# Antibody mutations against a Kitasatospora recombinase domain

An arginine on one of the target's helices marks this site, where aromatic residues from two light-chain loops of the starting antibody meet it. The target is a resolvase/invertase-type recombinase catalytic domain-containing protein from an unclassified Kitasatospora, and the binder is an antibody Fv. All structures and outcomes here are model predictions, and none comes from an experiment.

Target sequence: MRIAHPYPTGTRSASYLRCYPADTWRMRAHREMLSRHAVRIGLPEPVVFIDNGCRSFDPLPRLEELVQHAAAGHFGVVLVPGSWVFSLNDEEAHRVRSRLAAHGCHVLEPPHVRSRAGNRPG

Starting Fv: VH: EVQLLESGGGLVQPGGSLRLSCAASGFTFSDYGMSWVRQAPGKGLEWVSAISGSGDSTYYADSVKGRFTISRDNSKNTLYLQMNSLRAEDTAVYYCVKDRNKDGFGYDANFESWGRGTTVTVSS VL: QSVLTQPPSVSEAPGQRVTIACSGSSSKFPFLSVSWYQQLPGKAPTLLIYYNKYRASGVSDRFSGSKSGTSASLAISGLQSEDEADYYCAASDNNLERAVFGGGTKVTVL

Numbering is sequential along each chain and follows no antibody scheme. That arginine is target Arg62. Light Phe31 makes a backbone hydrogen bond to it and nestles among target Arg12, Val47, His69, His74 and Phe75. Light Tyr51 lies against target Pro61 and Arg62, light Asn52 hydrogen-bonds to target Glu65, and heavy Lys102 rests on target Ala22. Each design is built on and compared with the baseline, the best design so far.

## 1. Light Phe31Asn

Judged against the baseline, light Phe31Asn confers greatly diminished predicted binding. Phenylalanine fills the pocket around target Val47 and Phe75, whereas the variant cannot be placed reliably. A small polar amide is probably a poor substitute for this CDR-L1 ring.

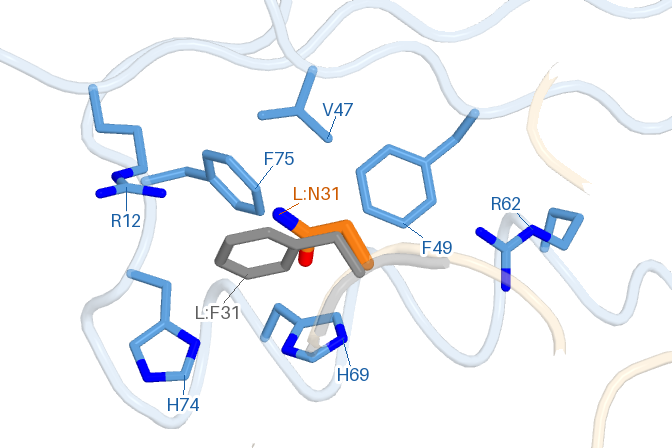
Light Phe31Asn overlaid on the earlier complex, with the old side chain gray, the new one orange and target residues, including Val47, His69 and Phe75, blue. These views use one predicted model apiece and draw its polar contacts as dashes; the discussion ignores those that don't recur across predictions.

## 2. Heavy Asp103Gly

If heavy Asp103Gly is engineered into this binder, the target is expected to find it a tighter partner. The CDR-H3 aspartate only grazes target Thr24, Met27 and Asn52, while glycine makes a backbone hydrogen bond to Thr24. Heavy Tyr107 also gains contact with target Met27, and heavy Asp108 with target Arg62. Removing the charged side chain may let the loop settle closer. The mutation is carried forward.

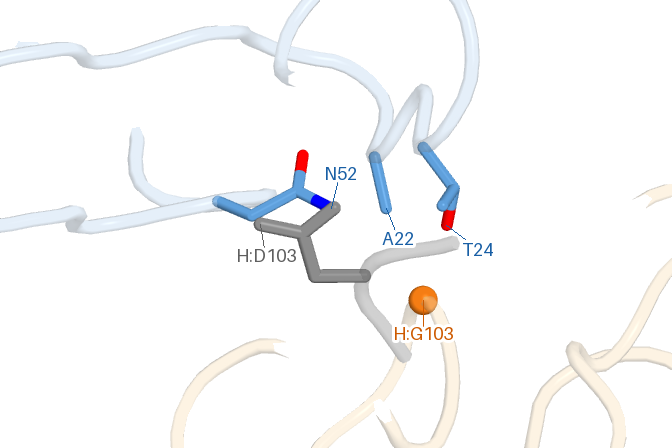
Heavy Asp103Gly beside target Ala22, Thr24 and Asn52, with the old binder superimposed.

## 3. Light Lys53Asn

Benchmarked against the baseline, light Lys53Asn ranks far lower for predicted binding. This CDR-L2 lysine has no consistent target contact, yet the variant finds no dependable binding orientation. The contacts do not explain the loss.

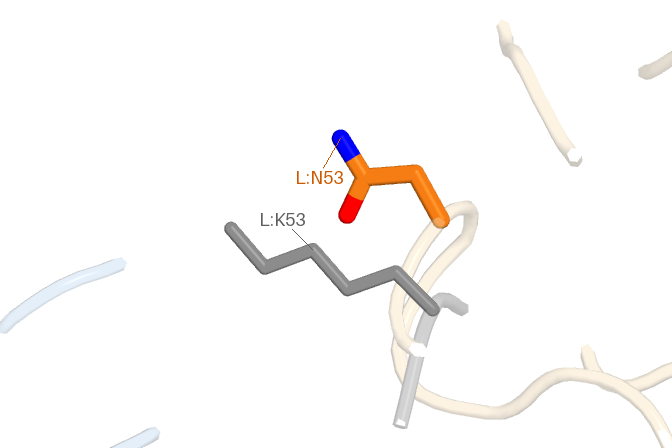
Light Lys53Asn, with no target residue near enough to be drawn.

## 4. Light Asn95Tyr

Modelling places light Asn95Tyr far below the baseline. The CDR-L3 asparagine only brushes target Arg31 and Glu45, and with tyrosine the complex becomes uncertain. There may be too little room for a ring.

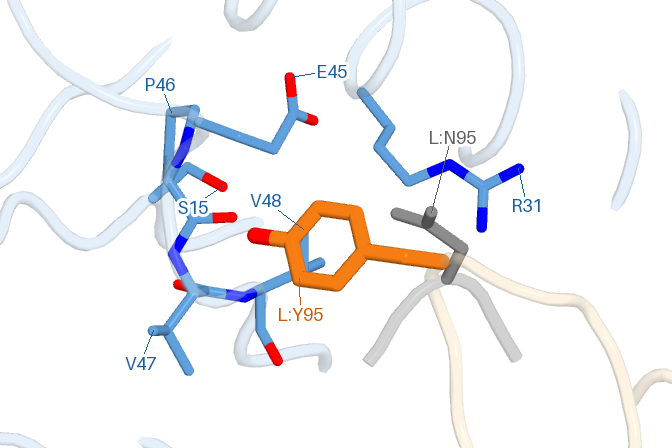
Light Asn95Tyr overlaid on the earlier complex near target Arg31, Glu45, Pro46 and Val48.

## 5. Light Tyr51Trp

Compared with the baseline, light Tyr51Trp confers much weaker computed binding. Tyrosine rests on target Pro61, while the tryptophan variant has no reliable placement. The larger ring may fit poorly against this helix.

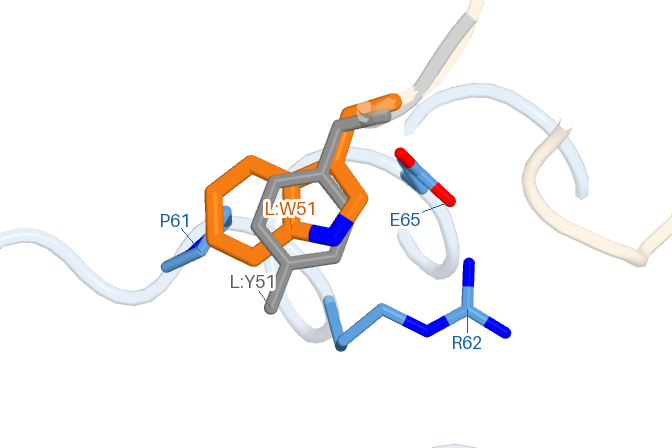
Light Tyr51Trp overlaid on the earlier complex near target Pro61, Arg62 and Glu65.

## 6. Heavy Asp56Glu + heavy Tyr107Phe

With heavy Asp56Glu + heavy Tyr107Phe built in, the binder is predicted to be a tighter partner. Heavy Tyr107 lies against target Thr24, Met27 and Ile50; phenylalanine keeps Met27 and Ile50 and exchanges Thr24 for Arg28. A ring without a hydroxyl plausibly suits this largely nonpolar patch.

Heavy Asp56 has no stable contact, and the longer glutamate comes near target Asp23, a potentially repulsive pairing. Heavy Ser57 gains a hydrogen bond to target Thr24, while heavy Tyr59 loses its bond to target Arg28. This design alone cannot divide the credit, and both mutations are carried forward.

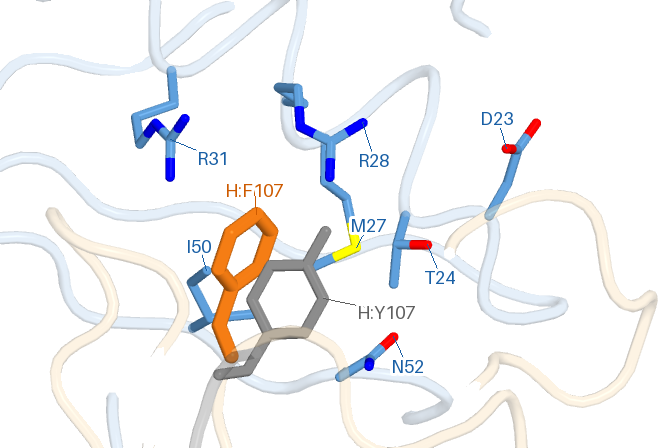
Heavy Tyr107Phe among target Thr24, Met27, Arg28 and Ile50.

## 7. Heavy Phe107Tyr + light Leu32Ser

Set against the baseline, heavy Phe107Tyr + light Leu32Ser ranks far lower for modelled binding. Tyrosine loses the ring's hold on target Met27, Arg28 and Ile50, and serine loses leucine's faint contact with target Arg62. New hydrogen bonds, including those from heavy Ser57 and Tyr59 to target Arg28, apparently do not compensate.

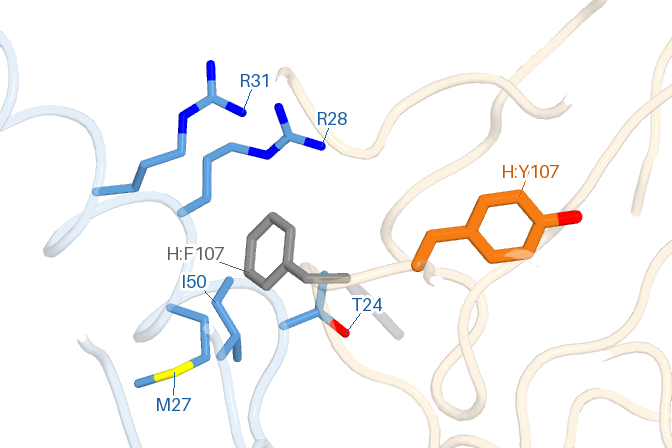
Heavy Phe107Tyr with target Met27, Arg28, Arg31 and Ile50.

## 8. Heavy Phe107Tyr

The prediction puts heavy Phe107Tyr alone below the baseline. The ring again leaves target Met27, Arg28 and Ile50. Light Phe31 also loses target Phe49, and light Asn52 its bond to target Glu65. This isolates a benefit from phenylalanine and suggests that light Leu32Ser adds to the larger loss in design 7.

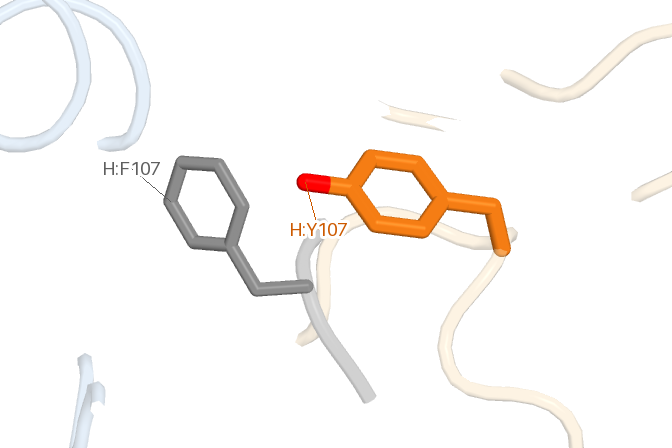
Heavy Phe107Tyr with the old binder superimposed and no target residue close enough to be drawn.

## 9. Heavy Gly104Ser + light Leu32Ser

Judged against the baseline, heavy Gly104Ser + light Leu32Ser confers diminished predicted binding. Heavy Gly104 skims target Asn52, whereas serine hydrogen-bonds to the backbone of target Thr24. Light position 32 stays in marginal contact with target Arg62. The binder shifts: heavy Phe105 reaches target Arg31 and Ile50, but heavy Phe107 loses target Met27 and heavy Ser57 loses target Thr24. Neither mutation can be blamed alone.

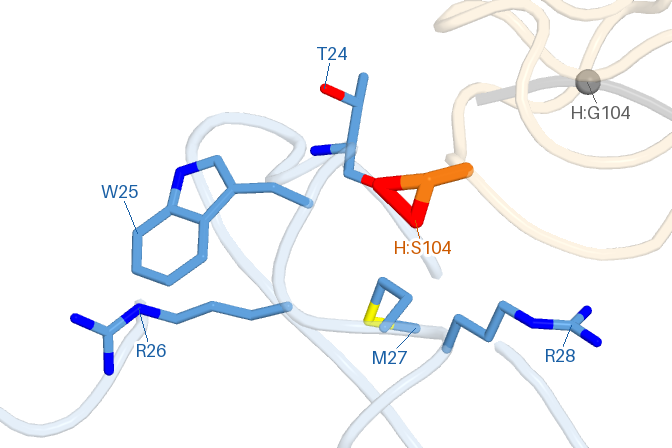
Heavy Gly104Ser near target Thr24, Trp25 and Met27, with the old binder superimposed.

## 10. Heavy Phe105Pro

If heavy Phe105Pro is introduced, the target is expected to find the binder a looser partner. Phenylalanine only grazes target Asn52, while proline sits against target Met27, Arg28, Arg31 and Ile50. However, heavy Phe107 loses target Met27, and the bond from heavy Ser57 to target Thr24 disappears. Proline may reshape the loop and displace more useful contacts.

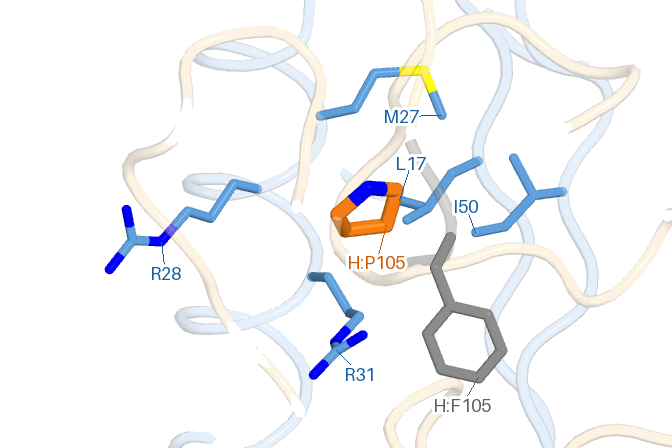
Heavy Phe105Pro near target Met27, Arg28, Arg31 and Ile50, with the old binder superimposed.

## 11. Heavy Gly104Ser + heavy Phe107Tyr

Benchmarked against the baseline, heavy Gly104Ser + heavy Phe107Tyr ranks lower for computed binding. Serine turns a glancing contact with target Asn52 into a hydrogen bond, and light Pro30 gains a backbone bond to target His69. Tyrosine meets target Ile50 and Asn52 but gives up Met27 and Arg28. The outcome resembles design 8, so serine offers no evident rescue.

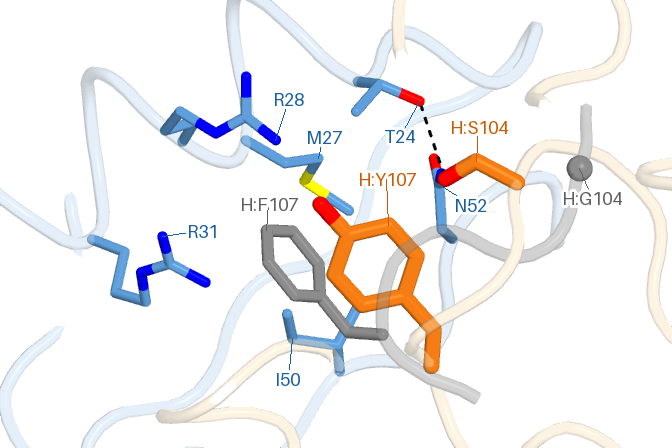
Heavy Gly104Ser + heavy Phe107Tyr with target Met27, Arg28, Ile50 and Asn52.

## 12. Heavy Phe107Tyr + light Lys28Leu

Modelling places heavy Phe107Tyr + light Lys28Leu below the baseline. Tyrosine retains target Ile50 but loses Met27 and Arg28. Light Lys28 lies along target Val47, which leucine hardly reaches despite being more hydrophobic. The tyrosine could account for the loss, leaving leucine's effect unresolved.

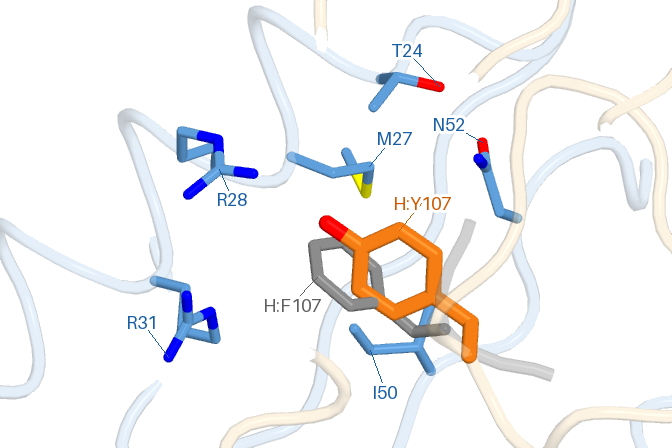
Heavy Phe107Tyr beside target Met27, Arg28 and Ile50.

## 13. Light Pro30His

Relative to the baseline, light Pro30His confers weaker predicted binding. Proline lightly touches target His69, and histidine leans on target His74 instead. Across the interface, heavy Phe105 gains target Arg28 and Arg31, while heavy Ser57 loses target Thr24 and heavy Phe107 loses target Met27. Proline's rigidity may help CDR-L1 position the whole Fv.

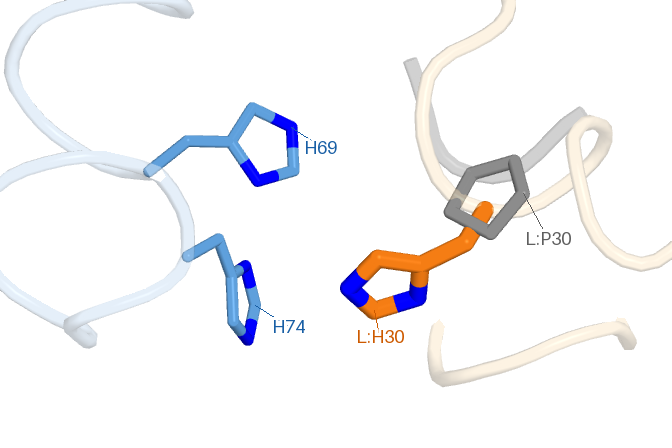
Light Pro30His with target His69 and His74.

## 14. Heavy Gly103Asp + heavy Phe107Tyr

With heavy Gly103Asp + heavy Phe107Tyr engineered in, the binder is predicted to be a far looser partner. Glycine here only skims target Ala22; aspartate brushes target Ala22, Asp23, Thr24 and Asn52. Tyrosine keeps only target Ile50, and light Glu97 loses its salt bridge to target Arg28. The drop exceeds that of design 8, consistent with a penalty for aspartate, perhaps from crowding or repulsion near target Asp23.

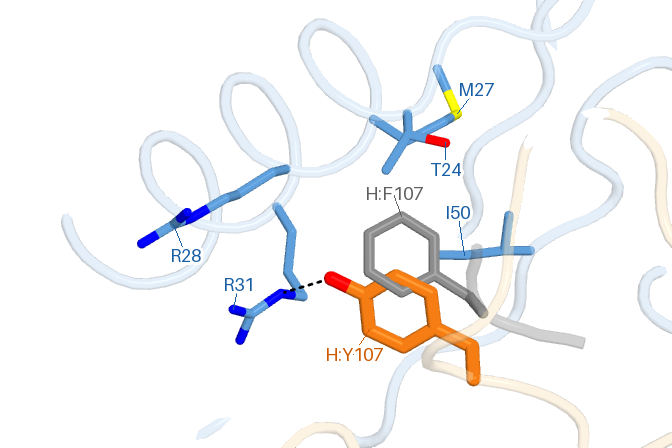
Heavy Phe107Tyr near target Thr24, Met27, Arg28 and Ile50.

## 15. Heavy Ser57Lys

Set against the baseline, heavy Ser57Lys ranks far lower for modelled binding. The CDR-H2 serine hydrogen-bonds to target Thr24 and the backbone of target Trp25; lysine instead lies against target Arg28. Heavy Phe107 loses target Met27 and Ile50 as heavy Phe105 moves onto target Met27, Arg28 and Arg31. A long cation probably cannot reproduce serine's close bonds and may sit poorly beside arginine.

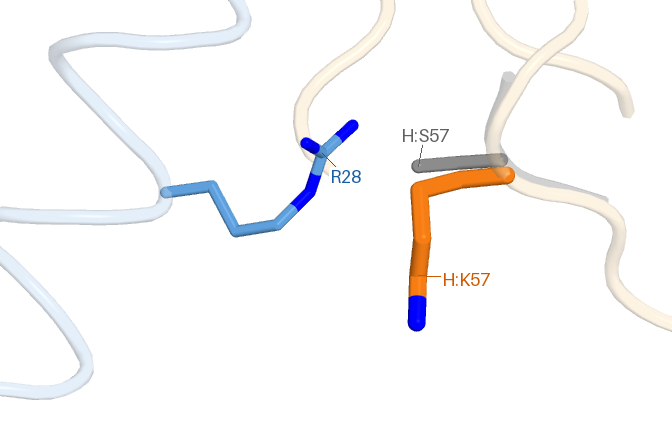
Heavy Ser57Lys beside target Arg28, with the old binder superimposed.

## 16. Light Phe31Trp

The prediction puts light Phe31Trp above the baseline. Tryptophan keeps target Arg12, Val47, His69, His74 and Phe75, along with the backbone bond to Arg62, although contact with Phe49 lapses. It gains no new partner, so the benefit may come from the broader ring filling the same pocket more fully. The mutation is carried forward.

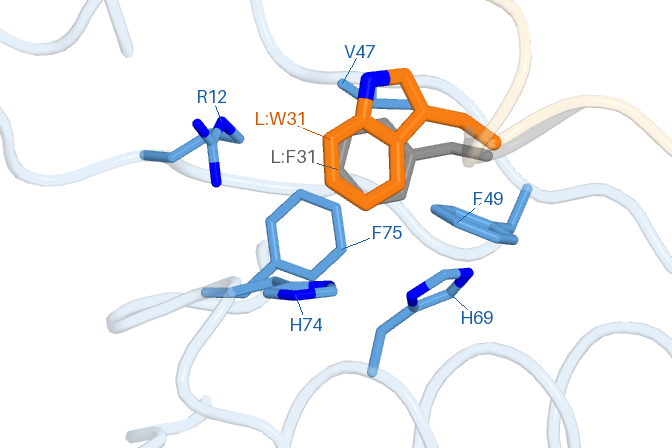
Light Phe31Trp among target Arg12, Val47, Phe49, His69, His74 and Phe75.

## 17. Heavy Phe107Tyr

Judged against the new baseline, heavy Phe107Tyr confers greatly diminished predicted binding. Phenylalanine now only grazes target Asn52, yet the tyrosine variant cannot be placed with confidence. The preference thus persists without the ring resting on target Met27, and the contacts do not fully explain it.

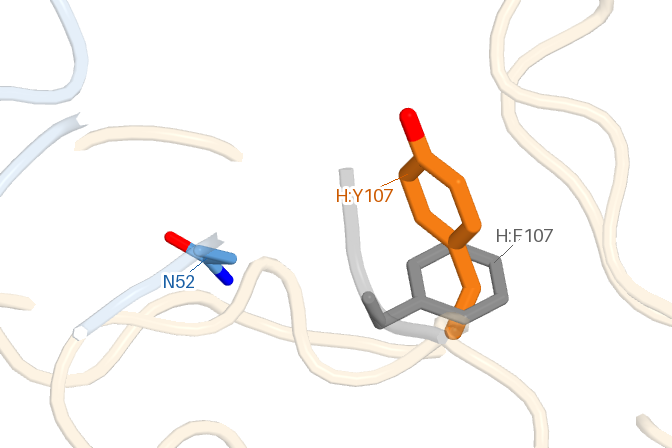
Heavy Phe107Tyr overlaid on the earlier complex near target Asn52.

## The resulting binder

The best design overall is design 16: VH: EVQLLESGGGLVQPGGSLRLSCAASGFTFSDYGMSWVRQAPGKGLEWVSAISGSGESTYYADSVKGRFTISRDNSKNTLYLQMNSLRAEDTAVYYCVKDRNKGGFGFDANFESWGRGTTVTVSS VL: QSVLTQPPSVSEAPGQRVTIACSGSSSKFPWLSVSWYQQLPGKAPTLLIYYNKYRASGVSDRFSGSKSGTSASLAISGLQSEDEADYYCAASDNNLERAVFGGGTKVTVL

It carries heavy Asp56Glu + heavy Asp103Gly + heavy Tyr107Phe + light Phe31Trp. Its predicted binding is far better than that of the starting Fv, and its interface is modelled with moderate confidence.

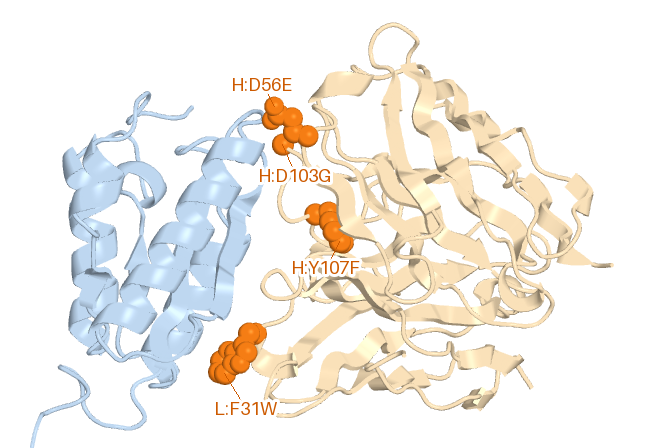
The whole final complex, with the target pale blue, the binder pale orange and side chains that differ from the start as orange spheres.

## What this target wants

The predictions favor a large aromatic at light 31, in the pocket around target Val47, His69 and Phe75, with tryptophan ahead of phenylalanine. Nearby, they favor keeping light Pro30 by target His69 and light Tyr51 on target Pro61 and Arg62, while light Asn52 bonds to target Glu65.

CDR-L3 supplies polar contacts in the final model. Light Asn94 and Asn95 make backbone bonds to target Arg31, and light Asn95 also bonds to the backbone of target Pro46 and Val48, which may explain the preference for a compact amide. Light Glu97 forms salt bridges with target Arg28 and Arg31.

In CDR-H3, heavy Phe105 ends up covering target Thr24, Met27, Arg28 and Ile50, and both it and heavy Gly104 make backbone bonds to target Asn52. The predictions favor glycine at heavy 103 and phenylalanine at heavy 105 and 107. The value of heavy Glu56 alone is unknown.

They disfavor asparagine at light 31 or 53, bulkier residues at light 30, 51 or 95, lysine at heavy 57, aspartate at heavy 103, proline at heavy 105 and tyrosine at heavy 107. A new local contact often comes with losses elsewhere, so each mutation is best judged across the whole interface.